The target was a bacterial Imm33 domain-containing immunity protein.

Target sequence: MAKKIFKLSADEIVSFVPGYGGCIASDRITVDGAPVGYMYRDAPFRPEDSGWCFLAGDEDEAYMADETKHEVYDVNTIANYDPDIVPFLDAEEGSHFARDEDGIFQPVEEDDEEEGDD

Starting nanobody, numbered sequentially: QVQLQESGGGLVQPGGSLRLSCAASGSISRILSMGWYRQTPGNQRELVATIRPAGITVYADSLKGRFTISRENAENTVYLQMNSLKPEDTAIYYCKYAGLLSPFSVAAYWGQGTQVTVSS

The predicted pose of the binder on its target:
Amino acid sequence: MAKKIFKLSADEIVSFVPGYGGCIASDRITVDGAPVGYMYRDAPFRPEDSGWCFLAGDEDEAYMADETKHEVYDVNTIANYDPDIVPFLDAEEGSHFARDEDGIFQPVEEDDEEEGDD
Amino acid sequence: QVQLQESGGGLVQPGGSLRLSCAASGSISRILSMGWYRQTPGNQRELVATIRPAGITVYADSLKGRFTISRENAENTVYLQMNSLKPEDTAIYYCKYAGLLSPFSVAAYWGQGTQVTVSS
Repeated sequence: MAKKIFKLSADEIVSFVPGYGGCIASDRITVDGAPVGYMYRDAPFRPEDSGWCFLAGDEDEAYMADETKHEVYDVNTIANYDPDIVPFLDAEEGSHFARDEDGIFQPVEEDDEEEGDD
Repeated sequence: QVQLQESGGGLVQPGGSLRLSCAASGSISRILSMGWYRQTPGNQRELVATIRPAGITVYADSLKGRFTISRENAENTVYLQMNSLKPEDTAIYYCKYAGLLSPFSVAAYWGQGTQVTVSS
């Protein structure tokens, strides 16, 4: 695995929103410096996990499937990369948000599609 | 449109093993999560296991390491290896795929379900 060079060093991370726990974020944010463009909250896998996943929104299918392009971070770390996520951190599990063309996060509804019958 | 097909269920004796497969066909976009849920009569579907980006796997606490979720990226297939099966594992098992189709369109797809029955 190649060593990553993060856009923000540890010295540049300040305490904005401590205590939300861990999250997953794409290298597009932490390595390439793109703003968060899509975020969603799944069920946490342990008490320390917030369930949040943060993406730039331009990751293609292969990028999304490559586990080396994502890492676990503290939510506070991602808030340092993009403070615009902060107002949404208390959203319920199952919430999805995407930036519109004006850069404003808007809710996105997940459409449940049930394919087949018993 | 995405279609999910589960396979690998059936009747098995306690202590046995089964491997469930869930294959996705159709236009698969950017996968946000894939996983397995199960349902017994009169109850809501409950989480069994999921895989998320970074390869993070989540399991229901009660499984005690008996189940393993895995994913084949090239074929958009997720597997559930179930070992040391117990009668309480009897349920209909559903796979779920959640994919980002466009910046403002996300879909959650569910399979039709496959019956797993653990009985002597």

Every structure described here, and every gain, loss or lack of change in binding, was computed rather than measured.

## Mutant 1: V58→A

Binder V58, in CDR2, packed against target F45. The computed call for V58→A was that binding went up, and this mutant became the template. Alanine still reached F45, suggesting that a methyl group sufficed beside the ring.

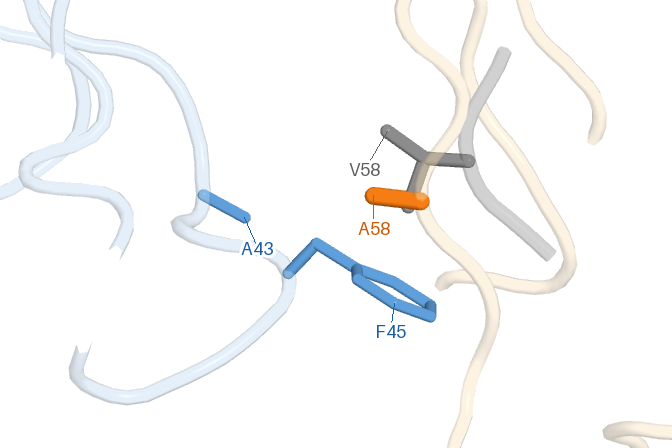
V58→A near target A43 and F45, with the old side chain gray, the new one orange and target residues blue. Each close-up shows one of several predicted models, with close polar atoms joined by dashes; a bond that most other predictions lack is treated as absent in the text.

## Mutant 2: V106→R

Binder V106, in CDR3, contacted target H96 and E110 and formed a backbone hydrogen bond with D111. The sequence containing V106→R was predicted to bind more loosely and was dropped. Arginine gained a salt bridge to target E110 and a hydrogen bond to the V108 backbone. However, binder K96 lost its own bridge to E110 and binder F104 lost some packing, which may have outweighed the gains.

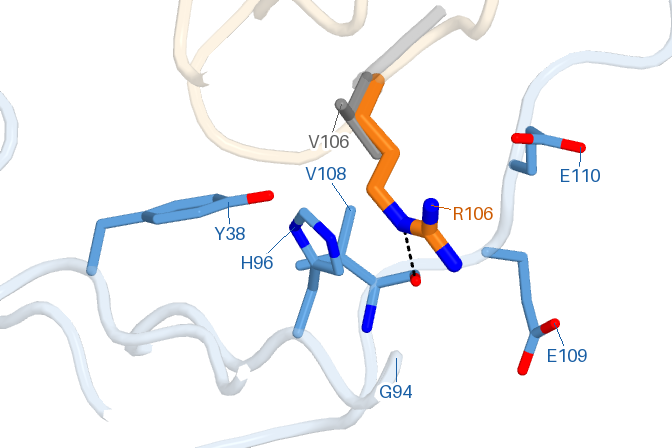
V106→R near target H96, V108 and E110.

## Mutant 3: P53→V, A54→G, V106→R

Binder P53 and A54, in CDR2, both rested on target H70, while V106 lay against H96 and E110. Our model estimated that the replacements together boosted binding, and all were carried forward. The pose shifted: V53 reached target I24, C53 and L55 as well as H70, G54 hydrogen-bonded backbone to backbone with M64, and binder R52 gained a salt bridge to D42. R106 hydrogen-bonded to target H96. Since V106→R alone had been unfavorable, the CDR2 pair probably supplied the benefit or allowed arginine to fit.

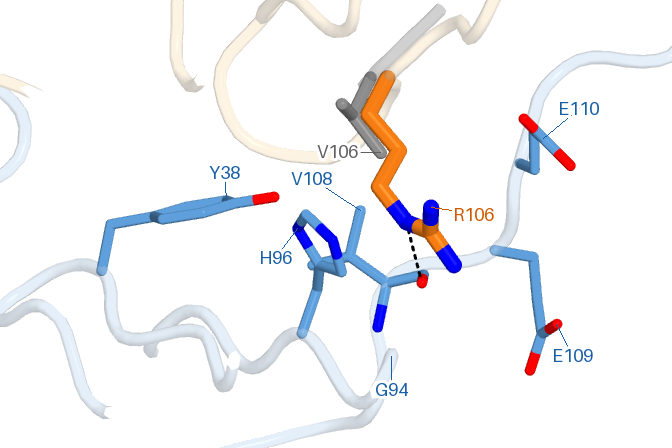
V106→R near target H96, V108 and E110.

## Mutant 4: S33→N

Binder S33, in CDR1, only grazed target D42. If S33→N were made, binding would probably improve, so it entered the template. Asparagine hydrogen-bonded to D42, its longer amide side chain apparently spanning a gap that serine could not.

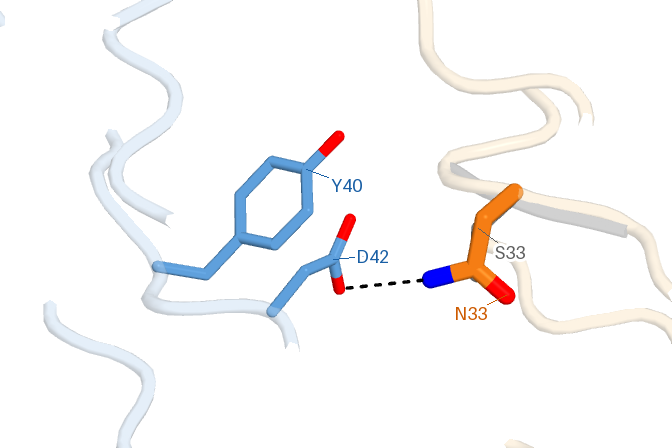
S33→N near target Y40 and D42.

## Mutant 5: V53→E, G54→K

Binder V53 sat against target I24, C53, M64 and H70, and G54 bonded to the M64 backbone. The prediction for this pair was that binding fell sharply, and the template stood. No reliable pose emerged. A charge in the largely nonpolar site at 53 or bulk at 54 could have been responsible.

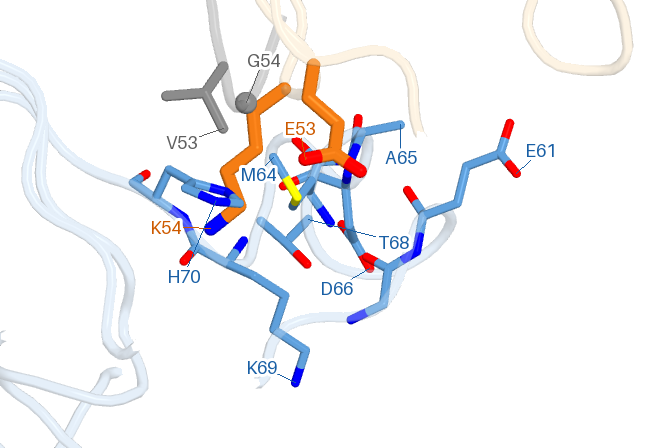
V53→E and G54→K, overlaid on the template pose, near target E61, M64 and H70.

## Mutant 6: R30→N, N33→H

Binder R30, in CDR1, hydrogen-bonded to the backbone of target G57 and E59 and lay along E61 and M64; N33 bonded to D42. The sequence containing both replacements was expected to bind more loosely and was set aside. Histidine preserved the D42 bond, whereas N30 retained only the M64 contact. Losing arginine's reach and charge beside this acidic stretch was the likelier cause, though it was not tested alone.

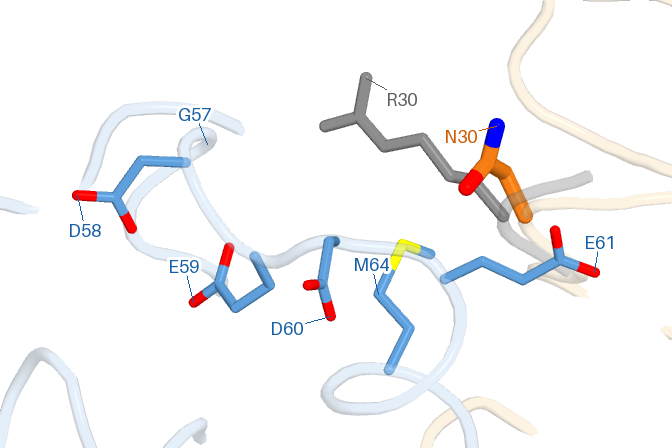
R30→N near target G57, E59, E61 and M64.

## Mutant 7: P103→L, R106→N

In CDR3, binder P103 lightly brushed target Y38, A98 and V108, while R106 engaged H96, V108, E110 and D111. Our model estimated that the pair greatly diminished binding, and neither was kept. The complex could not be modelled with confidence. Shortening R106 may have loosened the loop's hold, but removing proline could also have altered its shape.

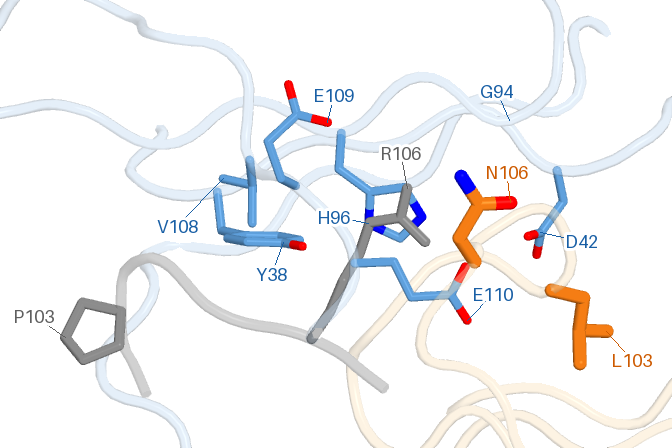
R106→N and P103→L, overlaid on the template pose, near target Y38, H96, V108 and E110.

## Mutant 8: V53→I, G54→R

Binder V53 occupied the patch around target I24 and C53, with G54 bonded to M64. If these replacements were made, binding would probably be severely compromised, so the template was retained. There was no dependable pose to inspect. Because valine to isoleucine is conservative, suspicion fell on the large side chain at 54.

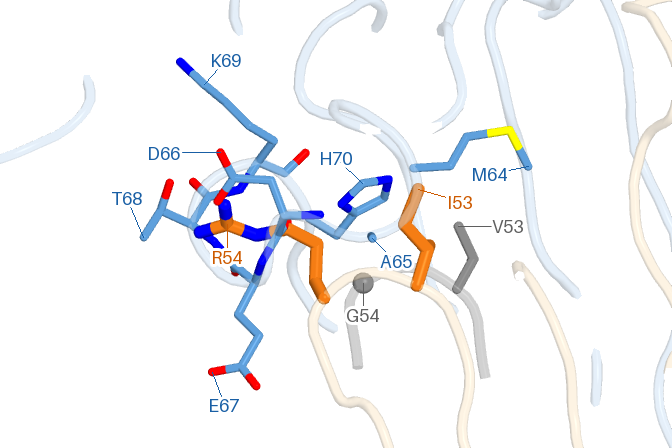
G54→R and V53→I, overlaid on the template pose, near target M64, E67 and H70.

## Mutant 9: M34→V, A108→D

Binder M34, in CDR1, had no consistent target contact, and A108, in CDR3, scarcely met target E110. The computed call for the pair was that binding rose, and both joined the template. V34 remained away from the target. D108 packed against E110 and made a backbone hydrogen bond to it, while binder R106 gained contact with E109. These contacts may have offset the repulsion between neighboring acids, although an indirect effect of V34 was equally possible.

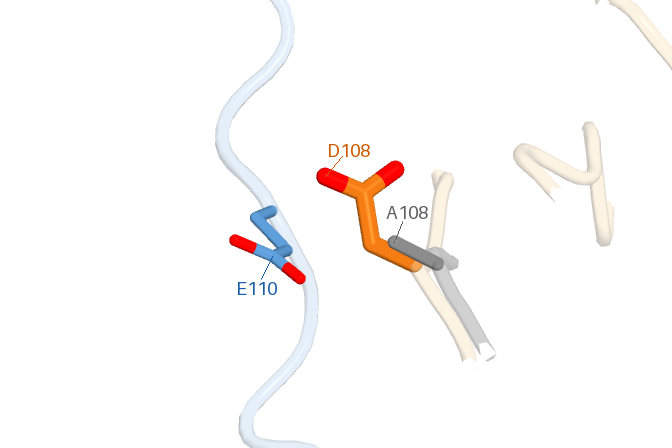
A108→D near target E110.

## Mutant 10: T50→D

Binder T50, in CDR2, made only glancing contact with target F45. The sequence containing T50→D was predicted to bind less tightly and was discarded. Aspartate lay close to target D42, and binder R52 lost its hydrogen bond to the G51 backbone. Charge repulsion with little to compensate was the probable cause.

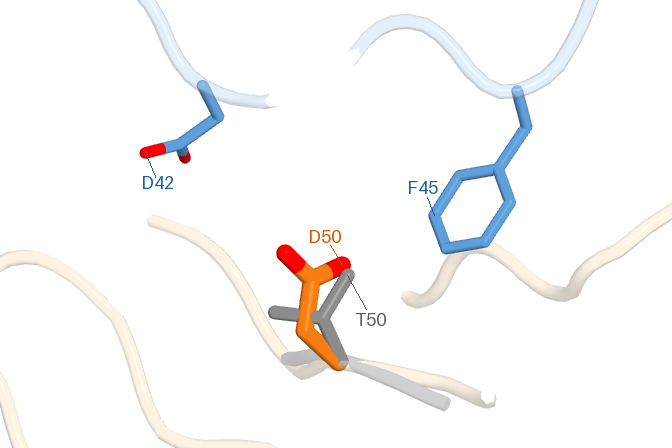
T50→D near target D42 and F45.

## Mutant 11: S29→Y

Binder S29, in CDR1, skimmed target E61. Our model estimated that S29→Y left binding essentially unchanged, and serine stayed. Tyrosine engaged E61 no more closely, suggesting a peripheral position where a ring had little to pack against.

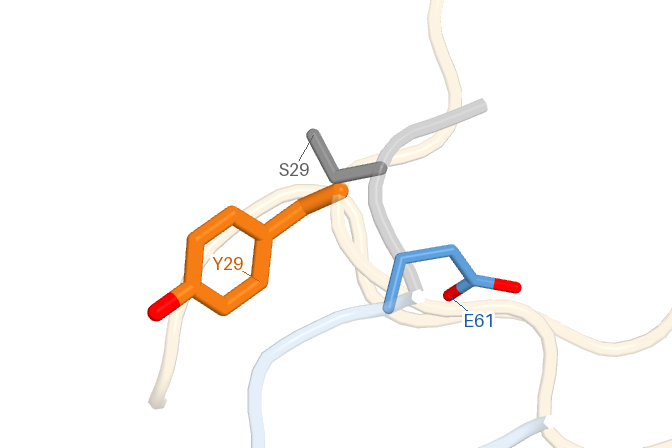
S29→Y near target E61.

## Mutant 12: G54→I

Binder G54 formed a backbone hydrogen bond with target M64. If G54→I were made, binding would probably be badly compromised, so glycine remained. Isoleucine contacted target I24, E67 and H70, but the M64 bond disappeared, the pose shifted, and binder framework residues L47 and A60 left target F45. Bulk here seemed to displace the binder, consistent with the earlier lysine and arginine mutants.

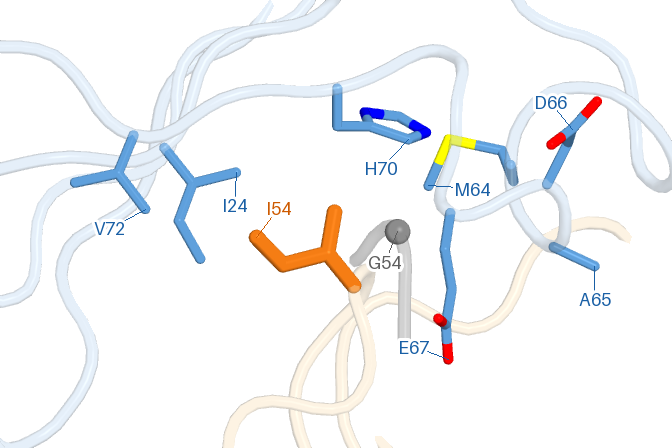
G54→I near target I24, M64, E67 and H70.

## Mutant 13: G99→T, P103→L

In CDR3, binder G99 made no lasting target contact, and P103 lay loosely beside target Y38 and A98. The prediction for this pair was that binding dropped steeply, and the template was unchanged. No trustworthy pose was available to explain why. Glycine permits backbone angles that threonine resists, so distortion of the loop was one possibility.

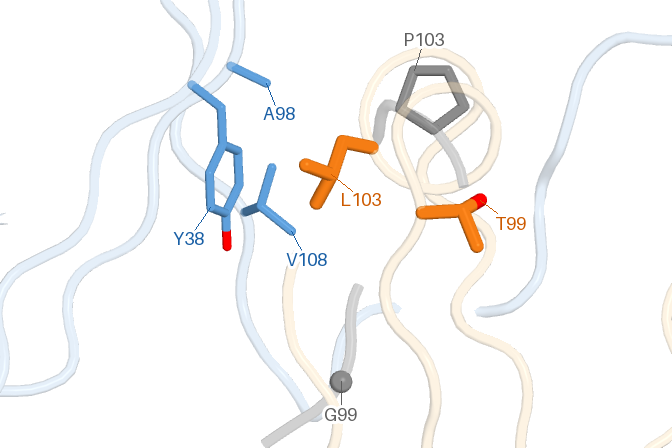
P103→L and G99→T near target Y38, A98 and V108.

## Mutant 14: I56→E

Binder I56, in CDR2, packed against target I24. The sequence containing I56→E was modelled as binding more loosely and was not adopted. Glutamate still touched I24, but binder G54 lost its bond to target M64. A carboxylate presumably suited this nonpolar neighbor poorly and unsettled the loop.

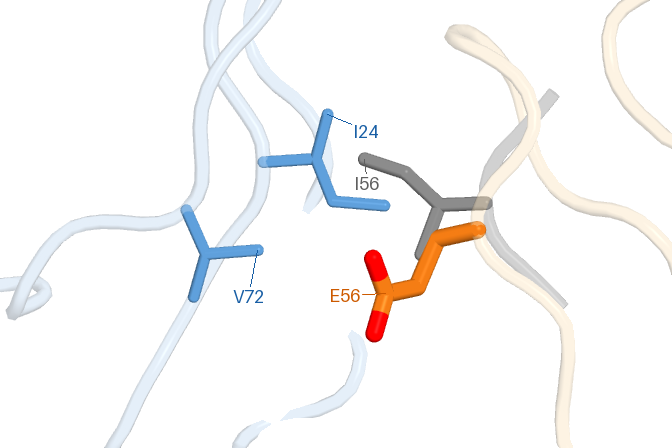
I56→E near target I24 and V72.

## Mutant 15: F104→Y

Binder F104, in CDR3, lay across target A98, R99, D100, Q106 and V108. Our model estimated that F104→Y made little difference to binding, and phenylalanine was kept. Tyrosine stayed in the same area but touched it only lightly. The contacts did not explain why looser packing carried no clear cost.

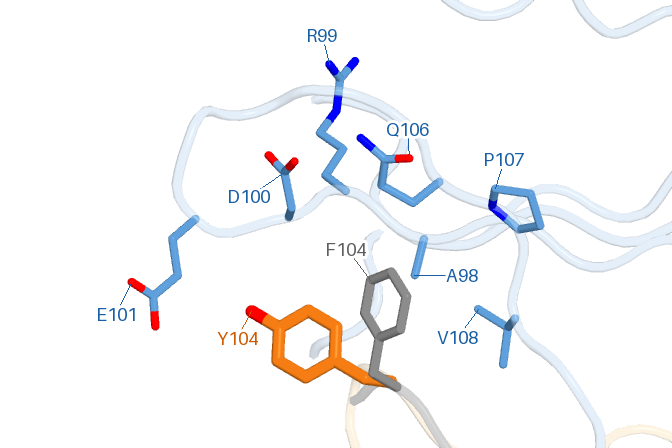
F104→Y near target A98, R99, D100 and V108.

## Mutant 16: R52→S

Binder R52, in CDR2, formed salt bridges with target D42 and D49, hydrogen-bonded to the G51 backbone and packed against I24. If R52→S were made, binding would probably be greatly weakened, so arginine stayed. The mutant yielded no convincing pose. Short, neutral serine could hardly replace those interactions, pointing to R52 as an anchor.

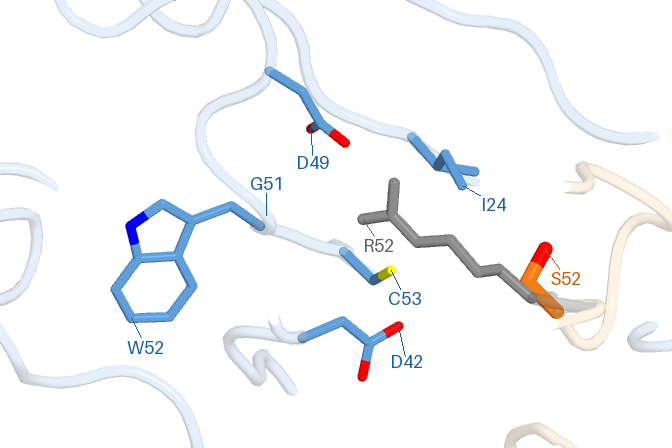
R52→S, overlaid on the template pose, near target I24, D42, D49 and G51.

## Mutant 17: L32→Q, R52→N

Binder L32, in CDR1, packed against target Y38 and Y40 and made a backbone hydrogen bond to Y40; R52 bridged D42 and D49. The computed call was that binding went far down, and both replacements were dropped. The pose was again uncertain. Losing R52 could have sufficed, as in the serine mutant, so the effect of glutamine at 32 remained unknown.

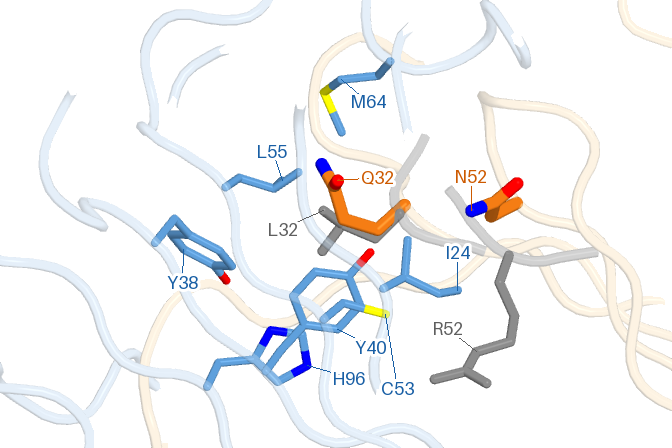
L32→Q and R52→N, overlaid on the template pose, near target I24, Y38 and Y40.

## Mutant 18: P103→L, S105→Q

In CDR3, binder P103 made faint contact with target Y38 and A98, as did S105 with V108 and D111. The sequence containing both replacements was predicted to bind more tightly and became the template. Leucine packed against target Y38 and G57, and glutamine hydrogen-bonded to D111. Either longer side chain could have helped by closing a gap. Leucine's fit here implicated R106→N and G99→T in the earlier losses, although neither was tested alone.

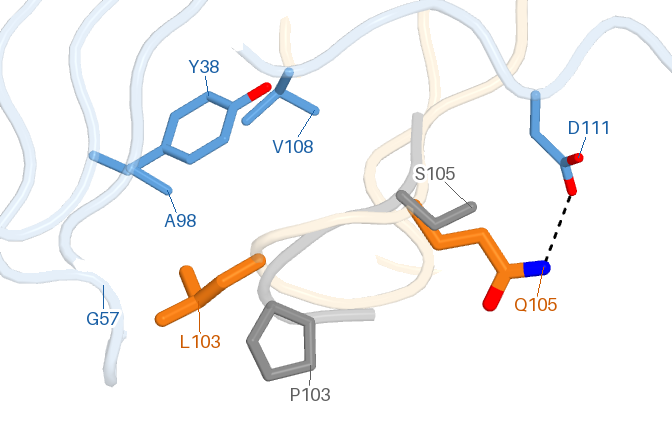
P103→L and S105→Q near target Y38, G57 and D111.

## Mutant 19: V53→I, L103→G

Binder V53 contacted target I24, C53, M64 and H70, while L103 rested on Y38 and G57. Our model estimated that this pair diminished binding, and the template stood. I53 traded M64 for L55, and the backbone bonds from binder G54 to target M64 and binder I31 to target E61 were lost. G103 held no stable contact, though binder F104 moved onto Y38 and G57. Either replacement could have contributed.

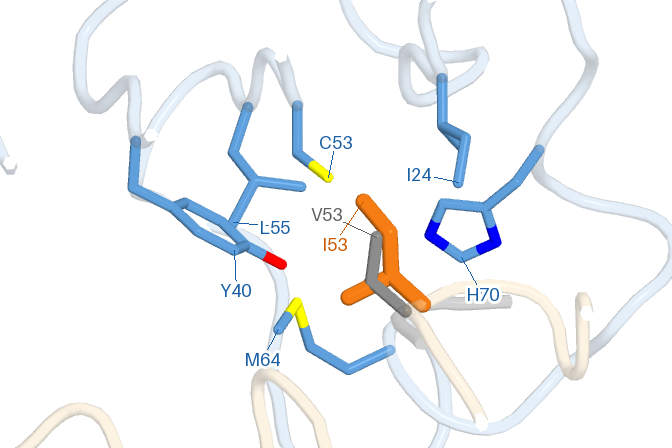
V53→I near target I24, C53, L55, M64 and H70.

## Overall design and target preferences

Mutant 18 was best overall, with a confidently modelled interface and far stronger predicted binding than the starting nanobody. It carried S33→N, M34→V, P53→V, A54→G, V58→A, P103→L, S105→Q, V106→R and A108→D.

Final sequence: QVQLQESGGGLVQPGGSLRLSCAASGSISRILNVGWYRQTPGNQRELVATIRVGGITAYADSLKGRFTISRENAENTVYLQMNSLKPEDTAIYYCKYAGLLSLFQRADYWGQGTQVTVSS

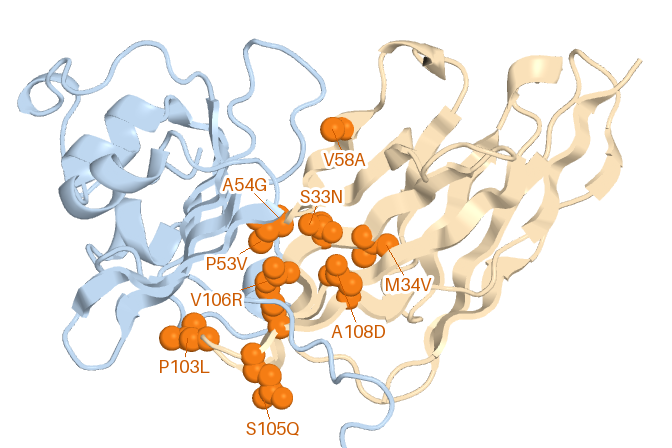
The final complex, with the target pale blue, the binder pale orange and side chains differing from the start as orange spheres.

The predictions favored long, basic or hydrogen-bonding side chains opposite the target's acidic loops. Binder R52, between target D42 and D49, had the clearest support, along with N33 at D42. R30 along target G57 to E61, and Q105 and R106 along the acidic tail, were supported only in combinations, and R106 was unfavorable when first introduced alone.

Nonpolar patches favored nonpolar partners of matching size: binder V53 and I56 around target I24, a small A58 at F45, and L32 and L103 at Y38. Either phenylalanine or tyrosine served at binder 104, and glycine at 54 allowed a backbone bond to target M64.

The predictions argued against bulk at binder 54, short neutral residues at 52, acids at 50 or 56 and, less certainly, replacing G99.